# Reading the interface between a minibinder and an McjB protein

The starting design is a 76-residue minibinder that lays its first helix against a largely hydrophobic face of the target, with its second helix and several strands touching the surrounding surface. The target is a bacterial protein containing the C-terminal domain of the microcin J25-processing protein McjB.

Target sequence: MGPLRNVWRLPAADRALLFKTVLWLGATRFALWFLPLKVVRRLLARAARPTFGTRPTKERIAWAISVAQRVVPQATCLPQALVAEALLTRGGHPAELRIGVMKTARDRLLAHAWVESGGRIVVGERRALLRYTPLPPLPGARV

Starting binder sequence: MKIRIKEIRTRNGRRYYSAQVLADDGRVFTLDPYDLVELLDSPFRKEKAERIARRVLRRNGEKFSSSPVEVVFDPV

Predicted structure:
Amino acid sequence: MGPLRNVWRLPAADRALLFKTVLWLGATRFALWFLPLKVVRRLLARAARPTFGTRPTKERIAWAISVAQRVVPQATCLPQALVAEALLTRGGHPAELRIGVMKTARDRLLAHAWVESGGRIVVGERRALLRYTPLPPLPGARV
Amino acid sequence: MKIRIKEIRTRNGRRYYSAQVLADDGRVFTLDPYDLVELLDSPFRKEKAERIARRVLRRNGEKFSSSPVEVVFDPV
Repeated sequence: MGPLRNVWRLPAADRALLFKTVLWLGATRFALWFLPLKVVRRLLARAARPTFGTRPTKERIAWAISVAQRVVPQATCLPQALVAEALLTRGGHPAELRIGVMKTARDRLLAHAWVESGGRIVVGERRALLRYTPLPPLPGARV
Repeated sequence: MKIRIKEIRTRNGRRYYSAQVLADDGRVFTLDPYDLVELLDSPFRKEKAERIARRVLRRNGEKFSSSPVEVVFDPV
């Protein structure tokens, strides 16, 4: 059964959040094919300006991303984390985007992205996260 | 042309990764760390590697040929 089968049973605020999340996740996945990561993150930050409307909790944002990624093709950890950062920021929550790299036993590199808010992982938790080496922060926009 | 990913271990056993574009003439240009994540996240790594290498070379005033870009790990 599709992940949207029960969408009509959701409160209106949750339906709106889910549809927005699907749109942002799809647009982010598409933009990452053609634009550098830094540019995509900057565009999302512009869209993430707080609004007077409904402000979802961290838990609802995490839920919305978990559902949306099922219907957006190739919604890997990076677009999920980028959208989570933007939605958390728009909702007035602190958001820290983390990116890490790990070497597998086959000498292949895996990248993982996740988002923390208030010291808790909101999106992108996985069991072996401590094996990932965090990348250095991007240079600040001002320096 | 190659994108070389280097693993650096500290005395404490921690691992650090950096990546470089190795031009055919031997010149080396460092990747932004987030360019590496962009590459590793992409389902089309070969095509993405070419875009990233072109972007890095252009930033440094170099022309990018249409030569294939190979991604190699720790090519010591």

Every structure and effect described here comes from a computer prediction of the interface, not from measurement. Each round applies one or more replacements to the running best, which at first is the starting design.

## The two helices and the loop between them

Binder R55, in the second helix, rests against target P36. Is the R55V variant predicted to bind the target worse?

Yes, worse, so the starting design stays. The variant cannot be placed reliably on the target, leaving no new contacts to inspect. Valine may be too short to reach the proline, and its branched side chain is less at home in a helix.

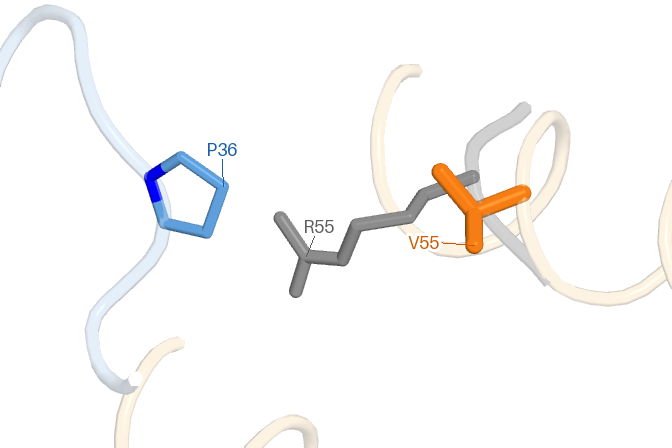
R55V beside target P36, with the old side chain gray, the new one orange and target residues blue. Here and below, any dashes link polar atoms that lie close in one sampled model; the text goes by what most predictions agree on, which may be fewer bonds.

Binder Y34, in the first helix, lies against target L37 and L138. Is Y34W a good idea or a bad idea for binding?

Neither, really: predicted binding holds steady, and tyrosine stays. Tryptophan keeps those neighbors and adds target K38, L97 and I99. The site seems to accept a larger aromatic ring without rewarding it.

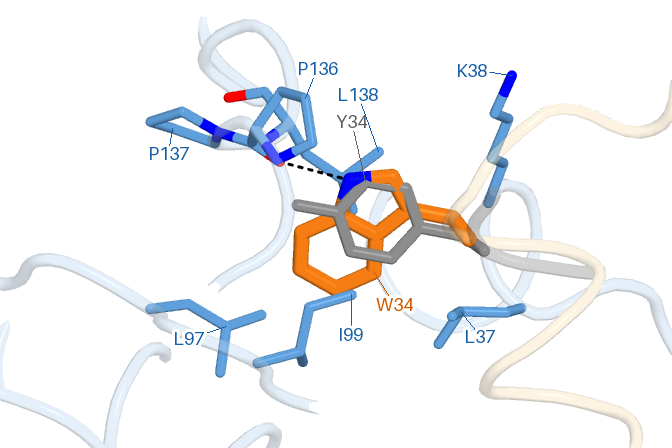
Y34W among target residues including L37, K38, L97, I99 and L138.

Binder P43, in the loop after the first helix, only grazes target Q74. Which direction does binding move with P43Q?

Sharply upward in the prediction, and this becomes the running best. The glutamine itself has no lasting contact with the target. Elsewhere, binder F44 meets target L109, while binder I5, Y17 and V37 lose touch with target L109, T133 and L78, respectively. These contacts do not explain so large a gain, though removing a rigid proline may let the binder settle differently.

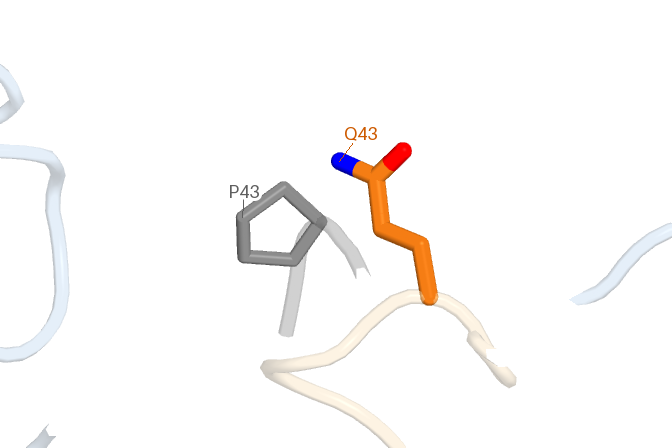
P43Q, with the old binder laid onto the new pose and no target residue near enough to draw.

Binder D41, in the first helix, began with a salt bridge to target R29 and a hydrogen bond to T76, but in the running best it only leans on target L78. Should we expect the D41F variant to bind worse?

No, it is predicted to bind better, and D41F is carried forward. The ring nestles among target C77, L78, I99, A111, H112 and A113. This mostly nonpolar pocket probably suits phenylalanine better than aspartate, whose charge is costly to take out of water.

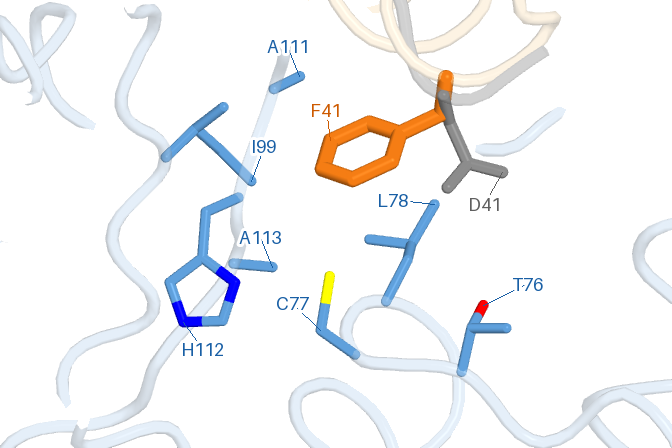
D41F with target T76, C77, L78, I99, A111, H112 and A113.

Binder R15, in the second strand, hydrogen-bonds to target T133. Binder E38, in the first helix, touches target L37 and hydrogen-bonds to its backbone. What about R15A+E38P: good idea or bad idea?

Bad idea; predicted binding drops, and the pair is set aside. The alanine scarcely reaches target T133, the proline touches target L37 without the hydrogen bond, and binder V37 loses target L138. Lost hydrogen bonds or a helix strained by proline could be responsible, but the two replacements cannot be judged separately.

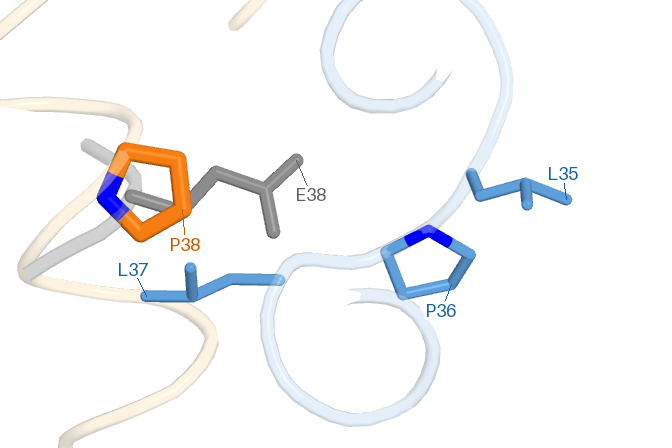
E38P beside target L35, P36 and L37.

Binder F41 now fills the pocket formed by target C77, L78, I99 and A111 through A113. Which way does binding go with F41Q?

Downward, by the prediction, so phenylalanine stays. Glutamine reaches only target L78 and A111, and binder Y17 loses target L135. Together with the aspartate result, this suggests that the pocket prefers a bulky hydrophobic group to a polar one.

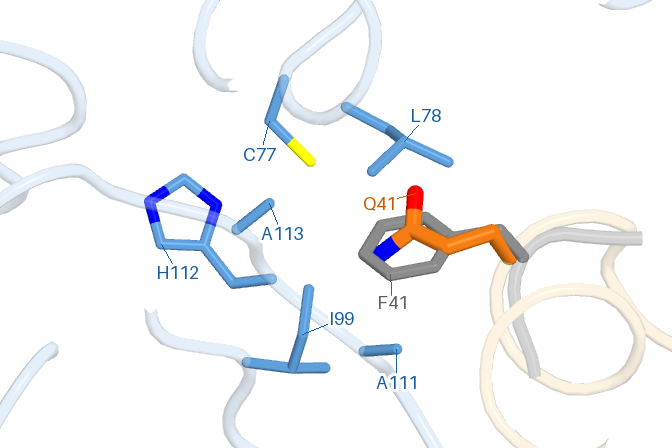
F41Q with target C77, L78, I99, A111, H112 and A113.

## The tail and the strands

Binder P75, near the end of the chain, has no persistent partner on the target. Is the P75E variant expected to bind worse?

No, about equally in the prediction, and it is not kept. Glutamate forms a salt bridge with target K103. At the edge of an interface, competition from water may leave such a pairing little net value.

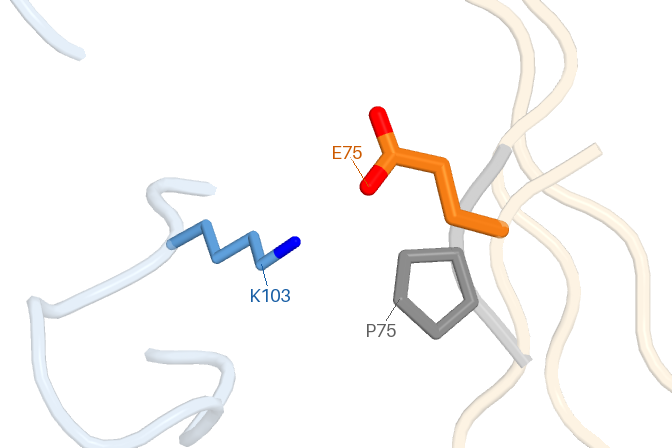
P75E beside target K103.

Binder R11 sits in a loop without a regular target contact, while binder R15 hydrogen-bonds to target T133. Is R11S+R15P good or bad for binding?

Neither: computed binding holds steady, and the running best is unchanged. Serine finds no partner, proline rests against target T133, and binder Y17 loses target L135. The hydrogen bond from binder R15 therefore looks dispensable. That casts suspicion on E38P in the earlier pair, without proving it responsible.

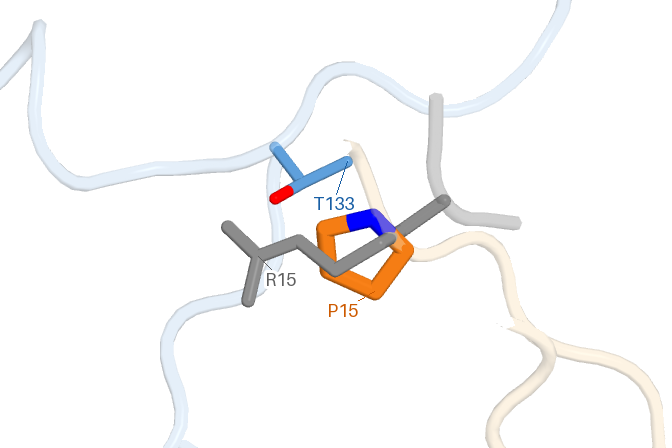
R15P beside target T133.

## The first helix and the loops

Binder E38 hydrogen-bonds to the backbone of target L37 and lies against that residue, while binder L40, in the same helix, touches target V101 and L109. In which direction does E38W+L40D take binding?

Steeply downward in the prediction, and the pair is dropped. No trustworthy bound arrangement emerges. Tryptophan cannot accept a hydrogen bond as glutamate does, and aspartate would bring a charge to a hydrophobic patch, so either or both could be at fault.

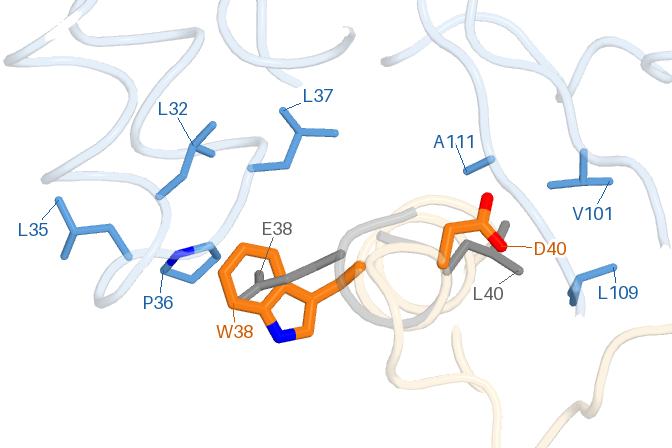
E38W+L40D with target L32, L35, P36, L37, V101, L109 and A111.

Binder P33, at the start of the first helix, touches target P139. Will the P33L variant be predicted to bind worse?

No, about equally, so proline stays. Leucine spreads across target P136, L138 and P139, but binder V37 loses target L138. The new packing may simply substitute for the old.

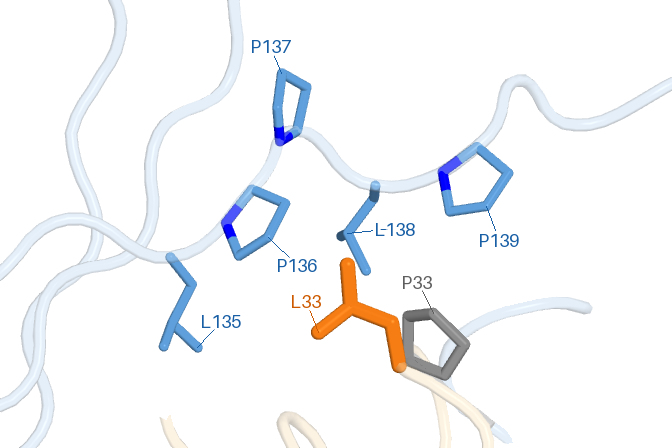
P33L beside the target stretch from L135 to P139.

Binder R45 and S66 lie in separate loops, and neither has a stable contact with the target. So, R45N+S66G: good idea or bad idea?

Good idea: predicted affinity rises, and both replacements join the running best. Neither new residue engages the target steadily. However, binder Q43 gains a hydrogen bond to the backbone of target L109, binder F73 meets target D107, and binder F44 leaves target L109. Asparagine and glycine tolerate unusual backbone angles, so the loops may relax, although neither replacement can be credited alone.

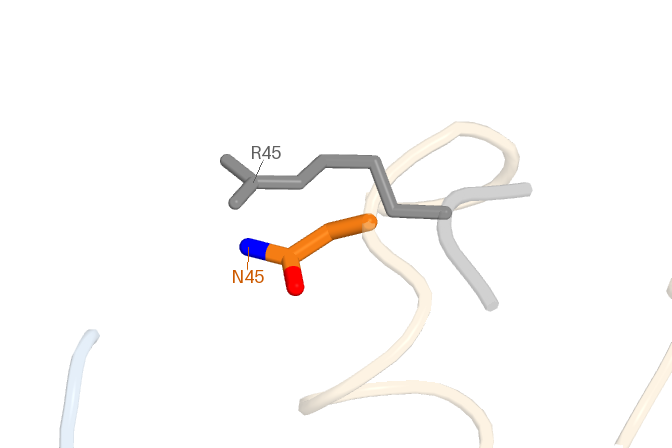
R45N, with no target residue close enough to show.

Binder Y34 now lies against target L37, K38, R41, L138 and P139, hydrogen-bonding to R41 and to the backbone of P139. Where does binding move with Y34M?

Downward, as modelled, and tyrosine is retained. Methionine keeps most of the packing but loses target P139 and the hydrogen bonds. Binder Q43 and K48 also lose their bonds to the target backbone. Binder D32 gains a salt bridge with target K38, and binder R9 moves away from the like charge of target K103, apparently without making up the difference. Since tryptophan was tolerated earlier, a broad aromatic ring may matter more than the hydroxyl group.

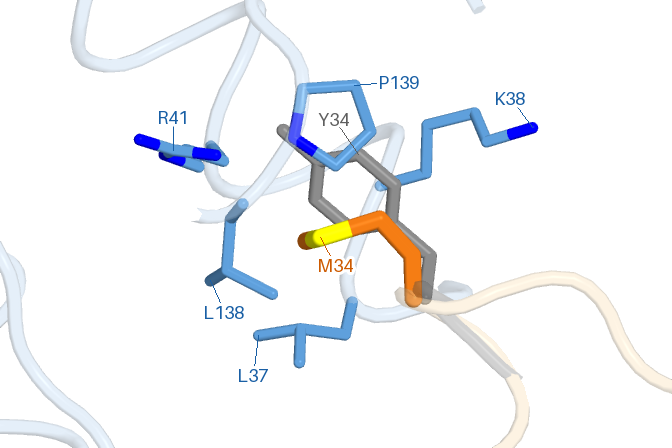
Y34M among target L37, K38, R41, L138 and P139.

Binder S42, just past the first helix, makes no consistent target contact. Is the S42A variant expected to bind worse?

No, predicted binding is about equal, and serine stays. Alanine has no partner either, which probably explains the indifference. Binder R15 comes near the similarly charged target K103 at no evident cost.

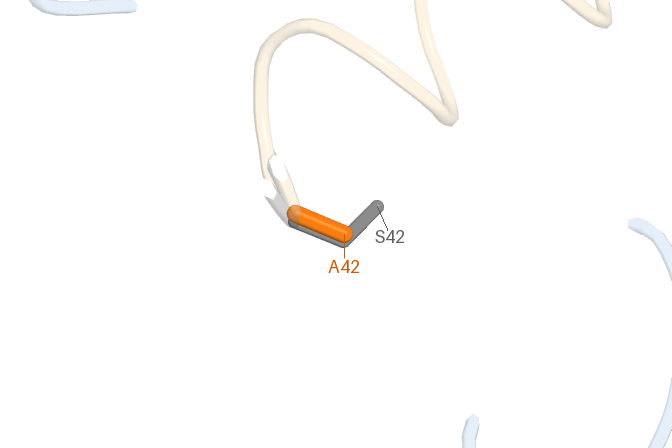
S42A, with no target residue within drawing distance.

## The edges of the interface

Binder P33 still touches target P139 now that the running best carries R45N+S66G. Is P33L a good or a bad idea in this setting?

Neither, really; modelled binding holds steady, and leucine is again left out. It touches target P136 and L138, while binder L40 shifts from target V101 to L109 and binder Q43 and K48 lose their hydrogen bonds to the target backbone. Extra bulk here seems to rearrange contacts without a net benefit.

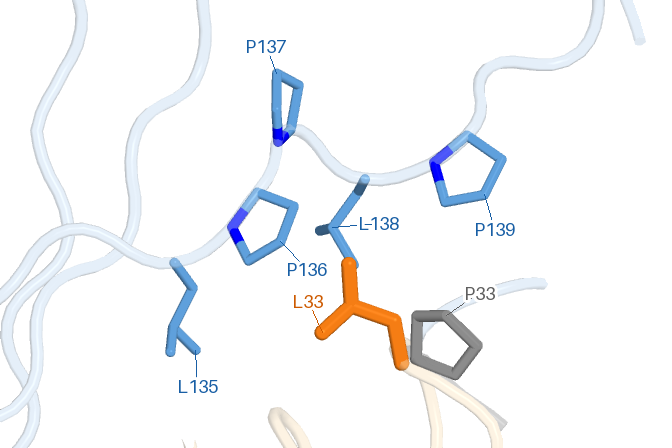
P33L with target L135, P136, P137, L138 and P139.

Binder P75 now lightly brushes target K103. Which direction does binding move with P75E?

Nowhere; the prediction stays flat, and proline remains. Glutamate lies against target K103 and forms a salt bridge with it, while binder R9 no longer crowds that lysine. As before, exposure to water may blunt the attraction.

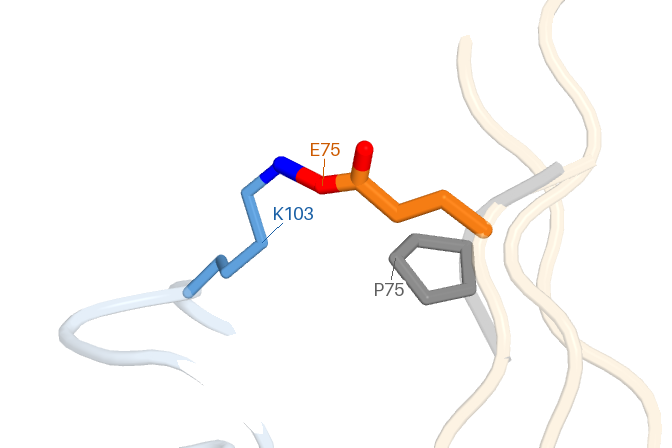
P75E next to target K103.

The same binder proline, with its faint touch on target K103, can instead become a larger nonpolar residue. Is the P75L variant predicted to bind worse?

No, about equally, and the running best stands. Leucine contacts target K103 and L109, binder L40 gains target L109, and binder F73 loses target D107. With proline, glutamate and leucine all faring alike, this position probably contributes little.

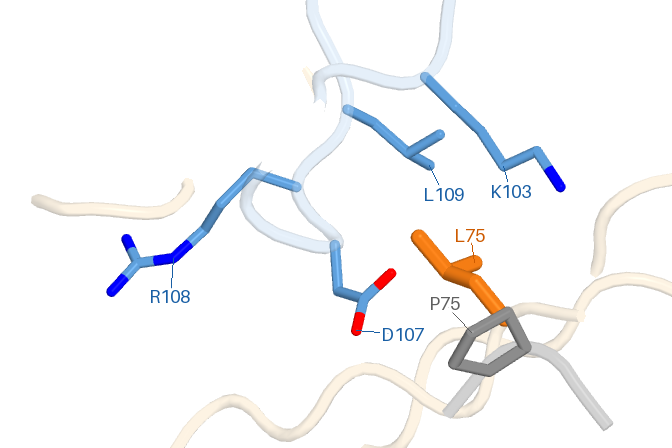
P75L with target K103, D107, R108 and L109.

## The whole interface

The best design overall carries D41F+P43Q+R45N+S66G. It is predicted to bind far better than the starting design, and its interface is modelled with confidence.

Final binder sequence: MKIRIKEIRTRNGRRYYSAQVLADDGRVFTLDPYDLVELLFSQFNKEKAERIARRVLRRNGEKFSGSPVEVVFDPV

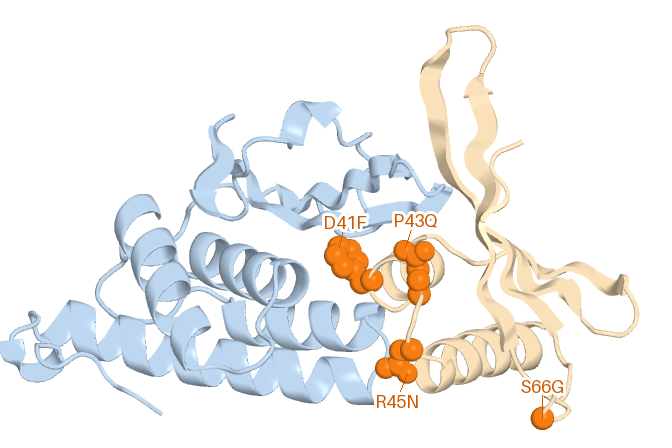
The final complex, with the target pale blue, the binder pale orange and the side chains that differ from the start as orange spheres.

The predictions favor a first helix that presents hydrophobic side chains to the target. The clearest preferences are phenylalanine at binder position 41, in the pocket around target L78, I99 and A111, and an aromatic ring at binder position 34, near target L37 and L138. They also favor keeping binder R55 against target P36. Binder E38, bonded to the backbone of target L37, and the nonpolar binder L40, against target V101, look worth preserving too, though that evidence comes from paired replacements.

In the binder's loops, the predictions favor glutamine over proline at position 43, and N45 together with G66, probably through their influence on how the binder sits. They disfavor aspartate or glutamine at binder position 41, methionine at 34, valine at 55, and the pairs that put proline at 38 or aspartate at 40. Added contacts at binder positions 33 and 75 bring no predicted gain, so filling the central pocket appears more useful than extending the rim.